# Antibody Fv variants against a putative pterin-4-alpha-carbinolamine dehydratase

Target, a putative pterin-4-alpha-carbinolamine dehydratase from Bacillales: MERLSDEQIEIELENLANWKLVDEKWIRRRYKFKDYLNGVEFVRKVAEYAEGKNHHPNIAIDYKVVTLKISSWEMRGLTDLDFEMAQHFDELYEEQEQ

Starting Fv, numbered sequentially along each chain: VH: QVQLQESGPGLVKPSETLSLTCTVSGGSTNFRKSFLGWIRQPPGKGLEWIGSIIAGRLTYYNPSLKSRVTISVDTSKNQFSLKMNSMTAADTAVYYCARGELPGGSGRGSYSRYSFEYWGQGTLVTVSS VL: QSALTQPPSVSGAPGQRVAISCTGSSANSGYFSYVHWYQQLPRTAPKLLIYGSRHRPSGVPDRFSGSQSGTSASLVITGLQPEDEADYFCQSRLLNRRALVFGTGTKVTVL

Here is the predicted structure of the unmutated complex.
């Protein structure tokens, strides 16, 4: 798995709404929920997917807001897997009740 | 609706360079929202991905062909092109251009990334003296 | 050699169920993206049939369905019709090689 260039990251972020580059090496999105327990259920699905990929985001739950932050820290940057997983997290959010 | 049409020579001599152009019409032609590709199929055989251009900027090539393939875009003409050097008889195939969308955000479109939703009709390229 | 292997052919009578496997090499486990499926009728361009392993584009009949588990994906055709006689290709992306790969192809014959 190769670290992405700045141009590759720019293109991937143009095609991912609500994801932002943070701390130069991470991408992050916040997800809002109407019900706290729906956010917890979202985290459960995220965790199952991440375990299957053997690659895990930082997950924070602040009441009805879930923050996901992901990076390939062994590569000291972002890889195609980070963006594949970010896209899947968005699909999990869209498919479930918020 | 999006339409793609390949154009170029149907006959190429051995060792020469193949040059094909795909013209994109109908619907959106925004190449910054597009995943554009060239795929070939030898007669009676399967599909082989040649290469792609993402968002009109980043090119990726099949490693087995990379040394002799160039893909480029011309956004003013709504076209993208394939050049393949050093053609041999083994390169005789139907050549397709194809397009997928790069969705600009969350939603169900993410599942379709790096698929080819729209295809040209294909053009047979024969390599013969 | 393709990284996605399909059976060369399958057959069924009208109304029957056929399944087509698409199997990735274990060396690339975890690096396959979603699997897409294409139908290619004789002397025509491929047509996107299934995307994202299980989703149908508008206009594709619900007798076509797809699934994916690990390095293996499957296309199922229920209620087989004569017009389903075609070649079927799976396709995925290898994230570790930034490459697209098409499966070896499967000819479906309707008896």
């Amino acid at each position: 798995m190769e670290r992405l260039s700045d141009e590759q990251i720019e293109i991937e972020l143009e095609n991912l709404a609500n994801w932002k580059l943070v701390d130069e090496k991470w991408i992050r999105r916040r997800y809002k929920f109407k019900d706290y327990l729906n956010g917890v259920e979202f985290v459960r699905k995220v965790a199952e997917y991440a375990e299957g990929k053997n690659h895990h985001p930082n997950i924070a739950i602040d009441y009805k807001v879930v923050t996901l932050k992901i990076s390939s820290w062994e590569m000291r940057g972002l890889t195609d897997l980070d963006f594949e997983m970010a896209q899947h997290f968005d699909e999990l959010y869209e498919e479930q009740e918020q | 609706q999006v339409q793609l049409q390949e154009s170029g020579p149907g006959l190429v001599k051995p060792s020469e360079t193949l040059s094909l152009t795909c013209t994109v019409s109908g619907g959106s032609t925004n190449f910054r929202k597009s995943f554009l590709g060239w795929i070939r199929q030898p007669p009676g055989k399967g599909l082989e991905w040649i290469g792609s251009i993402i968002a009109g900027r980043l090119t990726y090539y099949n490693p087995s062909l990379k040394s002799r393939v160039t893909i480029s875009v011309d956004t003013s003409k709504n076209q993208f092109s394939l050049k393949m050097n050093s053609m041999t008889a083994a390169d005789t195939a139907v050549y397709y251009c194809a397009r997928g969308e790069l969705p600009g955000g969350s939603g169900r479109g993410s599942y379709s990334r790096y698929s080819f939703e729209y295809w040209g009709q294909g053009t047979l390229v024969t390599v013969s003296s | 050699q393709s990284a996605l292997t399909q059976p060369p052919s399958v057959s069924g009578a009208p109304g029957q169920r056929v399944a087509i496997s698409c199997t990735g090499s274990s060396a690339n486990s975890g690096y396959f993206s979603y699997v897409h499926w294409y139908q290619q009728l004789p002397r025509t361009a491929p047509k996107l049939l299934i995307y994202g392993s299980r989703h149908r584009p508008s206009g594709v009949p619900d007798r076509f369905s797809g699934s994916q588990s690990g390095t293996s994906a499957s296309l199922v055709i229920t209620g087989l019709q004569p017009e389903d006689e075609a070649d079927y290709f799976c396709q995925s992306r290898l994230l570790n090689r930034r490459a697209l790969v098409f499966g070896t192809g499967t000819k479906v014959t309707v008896l």

None of these binders has been made or assayed, and all structures and binding effects are computed predictions.

## 1. Light position 93

The first variant changes R to Y at light position 93, in CDR-L3, and comes out about level with the starting design in the prediction. Light R93 forms a salt bridge with target D80, whereas the tyrosine hydrogen bonds to D80 and rests against it. These contacts may compensate for the lost charge pair. The starting design remains the reference, the design to which each new mutation is applied and compared.

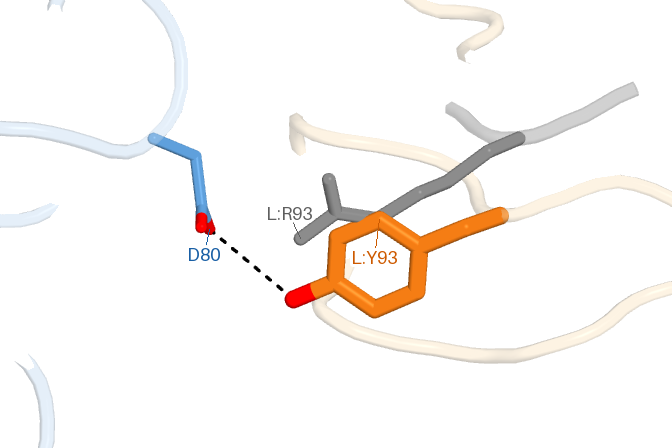
R to Y at light position 93 beside target D80, with the old side chain gray, the new one orange and the target blue. In every panel, a dashed line is a polar contact in that particular model; some don't hold up in repeat predictions, and the text doesn't count them.

## 2. Heavy positions 60 and 111

Y to W at heavy position 60 (CDR-H2) and Y to H at heavy position 111 (CDR-H3) are together predicted to be harmless, though no improvement. Heavy Y60 hydrogen bonds to target Q8, which the tryptophan only grazes. Heavy H111 keeps the tyrosine's packing against target E91 but lacks its hydrogen bond to target E95, while light Y34 gains contact with target E84. Both hydroxyl groups thus appear dispensable here, perhaps because a ring remains at each position. The reference is unchanged.

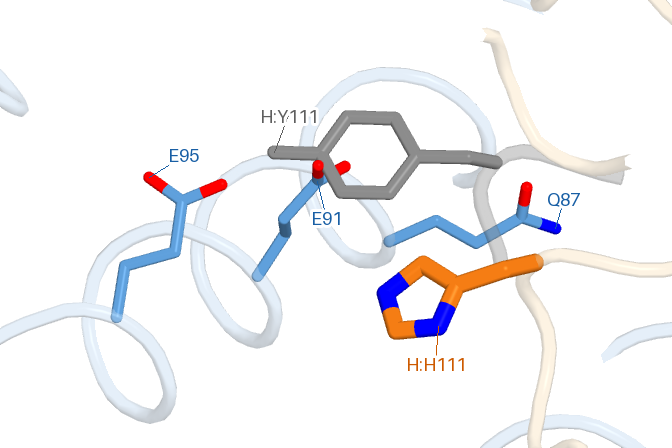
Y to H at heavy position 111, with target Q87, E91 and E95.

## 3. Heavy positions 102 and 108

With L to V at heavy position 102 and R to K at heavy position 108, both in CDR-H3, the variant is a far poorer predicted binder. No reliable placement on the target emerges. In the reference, heavy L102 only brushes target N15 and heavy R108 has no consistent partner, so direct contacts do not explain the loss. Either conservative mutation might disturb the shape of this long loop. Neither is kept.

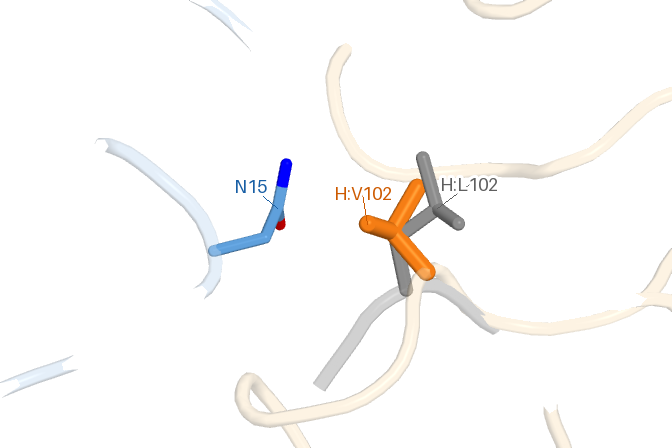
L to V at heavy position 102 near target N15, with the variant superimposed on the earlier design's pose.

## 4. Light positions 30 and 34

Two CDR-L1 mutations, G to Q at light position 30 and Y to T at light position 34, put the variant ahead in the prediction. The glycine is only just in reach of target K53, while the longer glutamine lies against it. Light Y34 packs against target H88 and hydrogen bonds to it, and light T34 instead makes a backbone hydrogen bond to target E84.

The heavy chain also adjusts. Heavy Y111 moves its hydrogen bond from target E95 to E94, and heavy R113 gains contact with target N15. The heavy R32 salt bridge to target E14 and the heavy Y60 hydrogen bond to target Q8 disappear. A closer fit of CDR-L1 may account for the gain, but the two mutations cannot be separated. This variant becomes the reference.

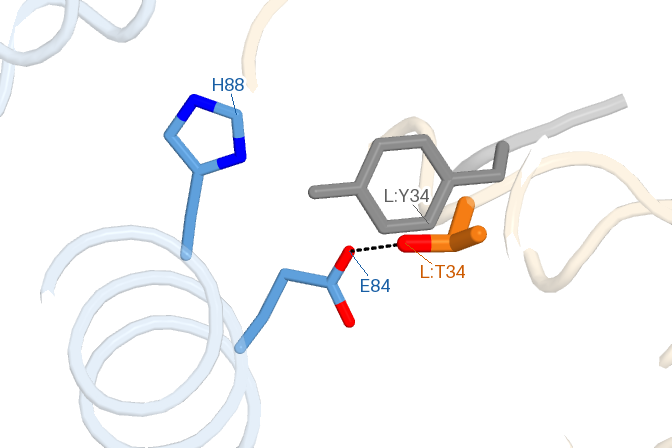
Y to T at light position 34, with target E84 and H88.

## 5. Light position 29

Predicted binding is essentially unchanged by S to N at light position 29, in CDR-L1. Both small polar side chains make only glancing contact with target K53. Elsewhere, light R98 trades its packing against target E2 for a hydrogen bond to target Q8. The amide seems to add little at this edge of the interface, and the serine stays.

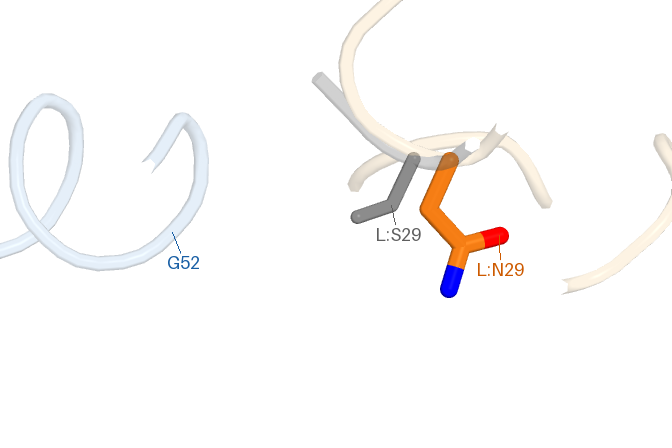
S to N at light position 29, near target G52.

## 6. Heavy positions 103 and 111

The variant carrying P to I at heavy position 103 and Y to N at heavy position 111 falls behind in the prediction. It binds the modelled target in a different pose. Heavy P103 lightly contacts target E14 and N15, and heavy Y111 lies against target E91 and E94, hydrogen bonding to the latter. Neither replacement holds a consistent contact. Asparagine may be too short to cover this helical surface, and removing the proline may loosen CDR-H3, so either could be responsible. The reference stands.

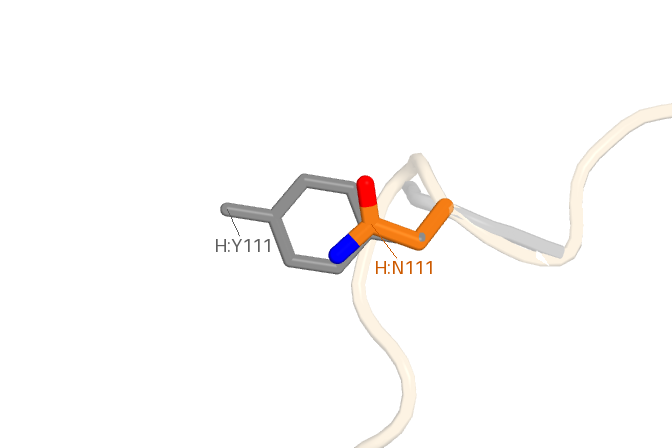
Y to N at heavy position 111, with the old binder superimposed on the new pose and no target residue near enough to draw.

## 7. Light position 96

On its own, N to D at light position 96, in CDR-L3, is predicted to be helpful. Both residues sit at the fringe of target M1, so the local contact does not explain the gain.

The new interactions are in CDR-L1. Light S29 hydrogen bonds to the backbone of target G52 and uses its own backbone to bond to target K53. Light Q30 exchanges its packing against K53 for a hydrogen bond to that residue's backbone. The aspartate may act indirectly, by changing how the light-chain loops sit. It is carried into the new reference.

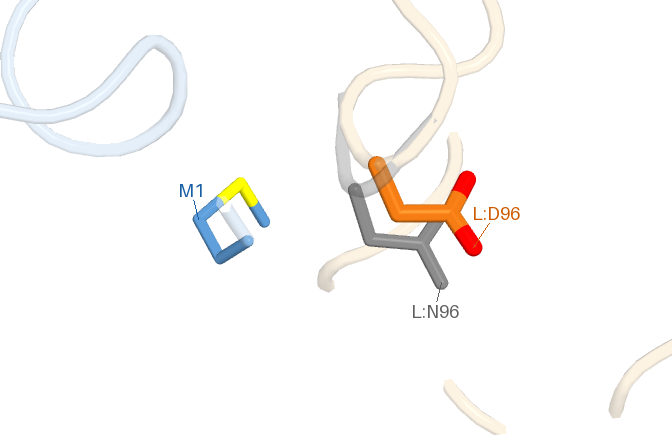
N to D at light position 96, beside target M1.

## 8. Heavy position 111 and light position 54

Combining Y to K at heavy position 111 with R to M at light position 54 (CDR-L2) gives a poorer predicted binder. In the current reference, heavy Y111 rests on target E91 and hydrogen bonds to target E95, which also pairs with light R54. The lysine lies along both glutamates and forms a salt bridge with E95, while the neutral methionine hardly reaches it. Heavy S110 also loses contact with target Q87.

The charge pair with E95 therefore passes from one chain to the other. The loss could reflect the missing ring, the missing arginine or both, and neither mutation is retained.

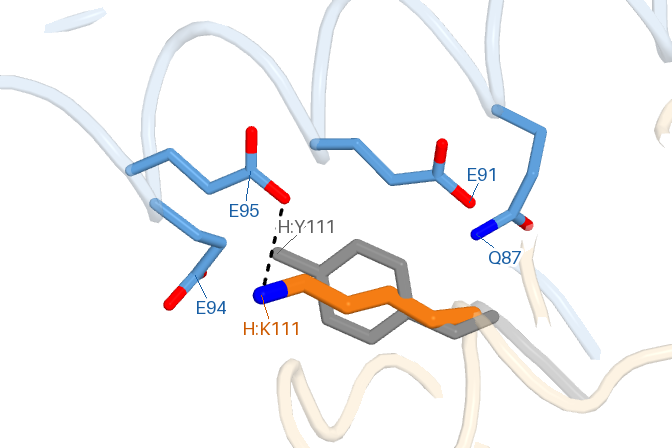
Y to K at heavy position 111, with target Q87, E91, E94 and E95.

## 9. Heavy position 113

R to S at heavy position 113, in CDR-H3, is predicted to be very harmful. The arginine forms a salt bridge with target E12 and both packs against and hydrogen bonds to target Q87. Serine keeps only a faint contact with Q87, and light Q30 loses its hydrogen bond to the target K53 backbone. Because this mutation is made alone, it points to a need for a long, positive side chain that can bridge these target helices. The reference keeps heavy R113.

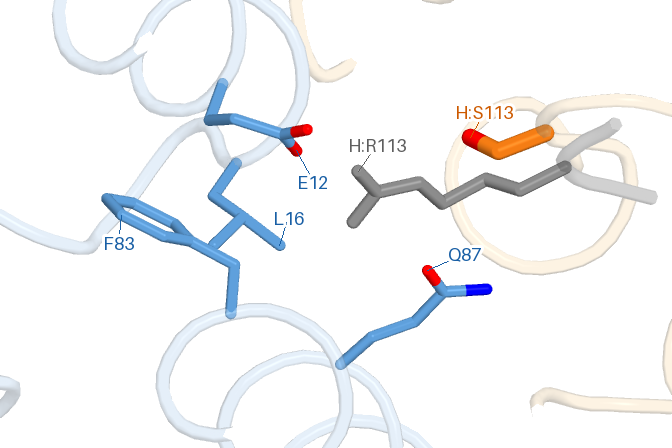
R to S at heavy position 113, with target E12, L16, F83 and Q87.

## 10. Light positions 29 and 93

The prediction places S to F at light position 29, paired with R to T at light position 93, far behind the reference. Light S29 hydrogen bonds to target G52 and K53, whereas the phenylalanine merely skims G52. Light R93, now forming salt bridges with target D80 and E84, gives way to a threonine with no lasting contact.

Light Q30 also loses its hold on target K53 and L81, and heavy R113 its hydrogen bond to target Q87, although light R98 gains packing against D80. The earlier neutral substitutions at these positions suggest that light 29 suits a small polar residue and light 93 needs enough length to reach D80. This variant departs from both patterns and is discarded.

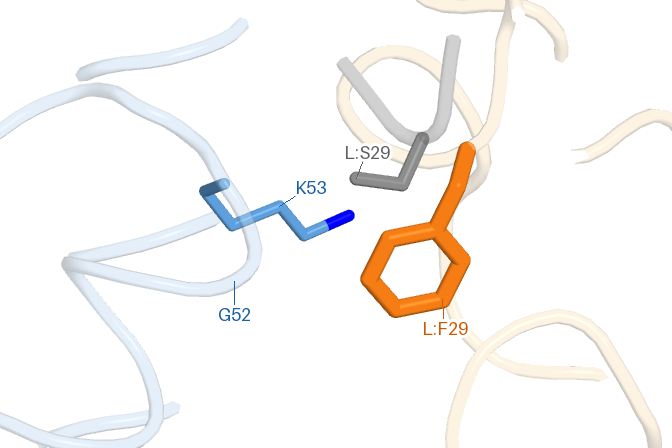
S to F at light position 29, with target G52 and K53.

## 11. Heavy position 58

A much poorer predicted binder results from L to P at heavy position 58, in CDR-H2. The leucine lies across target E7, Q8 and I11, on one face of a helix, while the proline retains only slight contact with I11. The pose shifts, and neighbouring heavy R57 loses its salt bridges to target E7 and E10. New packing of light D96 against target M1 and light R98 against target D80 does not compensate. Proline probably both removes hydrophobic cover and distorts the backbone that positions heavy R57. The leucine is retained.

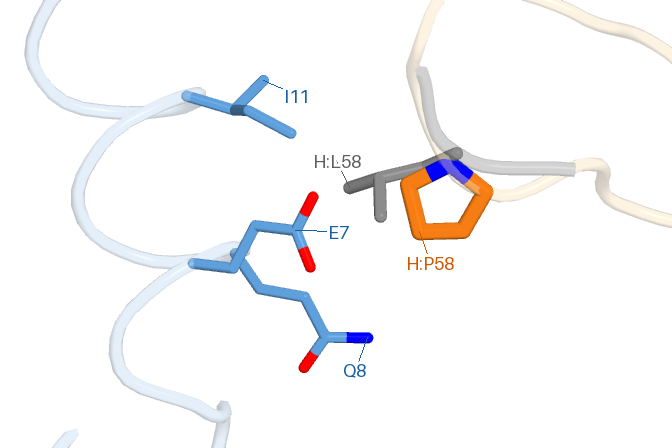
L to P at heavy position 58, with target E7, Q8 and I11.

## 12. Light positions 32 and 96

F to I at light position 32 (CDR-L1) and D to E at light position 96 are jointly predicted to be harmful. The backbone of light F32 hydrogen bonds to target K53, which the isoleucine scarcely contacts. Light E96, like the aspartate, stays at the margin of target M1. Light S29 loses its hydrogen bonds to target G52 and K53, the same ones that appeared with light D96. Either mutation could have unsettled CDR-L1, and the reference keeps both earlier residues.

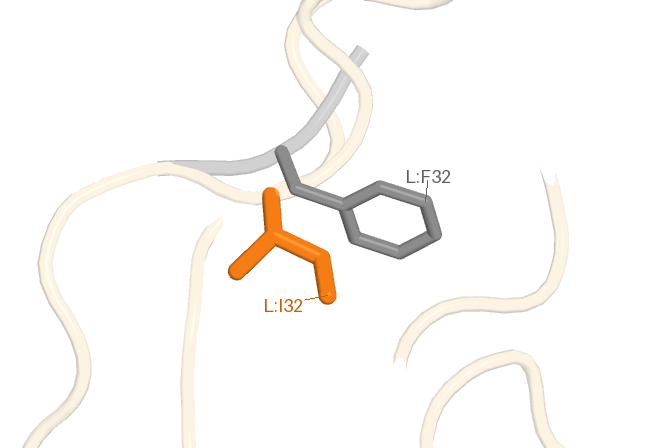
F to I at light position 32, with no target residue near enough to draw.

## 13. Heavy position 35 and light position 93

Together, F to I at heavy position 35 (CDR-H1) and R to Y at light position 93 yield a better predicted binder. Neither residue at heavy 35 makes regular contact with the target. Light Y93 again hydrogen bonds to target D80 and lies against it, replacing the arginine's salt bridges to D80 and E84.

Heavy R113 now pairs with D80, and heavy R32 regains its salt bridge to target E14. Hydrogen bonds are lost from heavy R113 to target Q87, heavy Y114 to target E12 and light T34 to target E84. The tyrosine was neutral in variant 1, but on a different background, so the gain cannot be assigned to either mutation. Both enter the new reference.

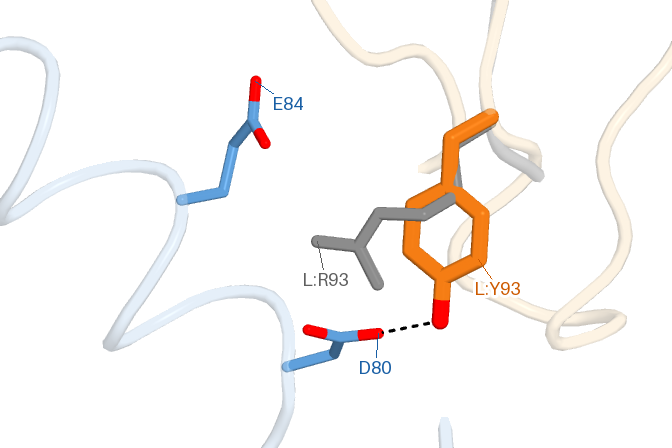
R to Y at light position 93, with target D80 and E84.

## 14. Heavy position 111

Changing Y to D at heavy position 111 leaves the variant far behind in the prediction. The tyrosine covers target E91 and E95 and hydrogen bonds to E95. The aspartate has no stable partner, and the Fv adopts another pose. A short, negative side chain is likely repelled by these glutamates and cannot replace the ring's packing. This fits the earlier variants at this position, of which only the one with histidine held level, though each carried a second mutation. The reference is unchanged.

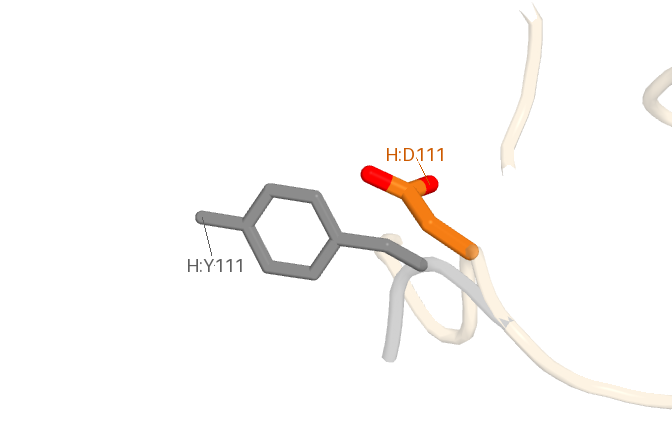
Y to D at heavy position 111, with the old binder superimposed on the new pose and no target residue near enough to draw.

## 15. Light positions 33 and 98

S to R at light position 33 (CDR-L1) with R to L at light position 98 (CDR-L3) is predicted to be severely harmful. In the reference, light S33 hydrogen bonds to target E84 and light R98 forms a salt bridge with target E2. The variant has no dependable pose, so its contacts are unknown. Arginine may be too bulky for the serine's place despite its complementary charge, and leucine cannot pair with a glutamate. Neither mutation is adopted.

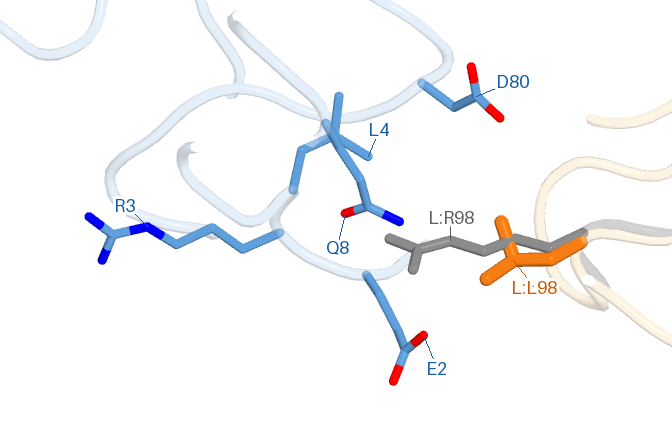
R to L at light position 98 near target E2, R3, L4, Q8 and D80, with the variant superimposed on the earlier design's pose.

## 16. Light positions 30 and 95

With Q to E at light position 30 and L to F at light position 95 (CDR-L3), the variant comes out far behind in the prediction. Light Q30 hydrogen bonds to the backbone of target K53 and N54 and rests on target L81, while the glutamate keeps none of these contacts. Light F95 touches the same target residues as the leucine: M1, D80, L81 and E84. Heavy R113 loses its salt bridge to D80, and light T34 recovers its backbone hydrogen bond to E84.

Glutamate lacks the amide's hydrogen bond donor and brings negative charge to an acidic surface, which may explain the loss. Crowding by the phenylalanine cannot be excluded. Both mutations are dropped.

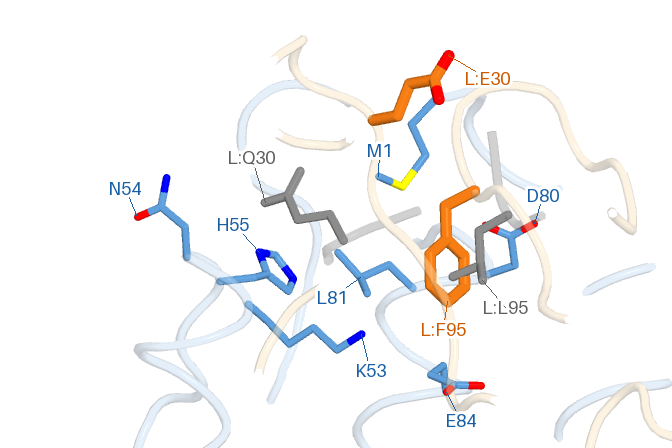
L to F at light position 95 and Q to E at light position 30, with target M1, K53, N54, H55, D80, L81 and E84.

## The final design

Variant 13 is the best design overall: VH: QVQLQESGPGLVKPSETLSLTCTVSGGSTNFRKSILGWIRQPPGKGLEWIGSIIAGRLTYYNPSLKSRVTISVDTSKNQFSLKMNSMTAADTAVYYCARGELPGGSGRGSYSRYSFEYWGQGTLVTVSS VL: QSALTQPPSVSGAPGQRVAISCTGSSANSQYFSTVHWYQQLPRTAPKLLIYGSRHRPSGVPDRFSGSQSGTSASLVITGLQPEDEADYFCQSYLLDRRALVFGTGTKVTVL

It carries F to I at heavy position 35, together with G to Q at position 30, Y to T at position 34, R to Y at position 93 and N to D at position 96 of the light chain. It is a far better predicted binder than the starting Fv, and its interface is modelled with confidence.

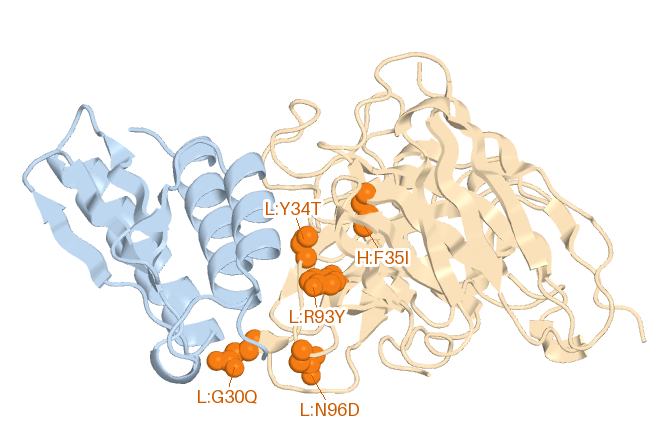
The whole final complex, with the target pale blue, the binder pale orange and side chains that differ from the start as orange spheres.

## What the predictions favor against this target

The site is largely helical and acidic, and the predictions favor long, positive side chains that reach its carboxylates. Heavy R113 has the clearest support and pairs with target E12, D80 and E84 in the final design. Further salt bridges join heavy R57 to target E7 and E10, heavy R32 to target E14, light R54 to target E95 and light R98 to target E2.

Packing matters alongside charge. The favored residues are leucine at heavy 58 over target Q8 and I11, an aromatic ring at heavy 111 against target E91 and E95, and leucine at light 95 beside target M1 and L81. At light 93, either tyrosine or arginine reaches target D80. In CDR-L1, neutral polar residues suit the surface, with light S29 and Q30 bonding to the backbone of target G52 to N54 and light S33 to target E84.

The predictions argue against serine at heavy 113, proline at heavy 58 and aspartate at heavy 111. Paired mutations also caution against bulk at light 29 or 33, a short side chain at light 93 and glutamate at light 30. Negative charge is not excluded everywhere, since aspartate is favored at peripheral light 96. Finally, positions with little direct contact, such as heavy 102, 103 and 108, should not be assumed free to vary, because they may maintain the shape of the binding loops.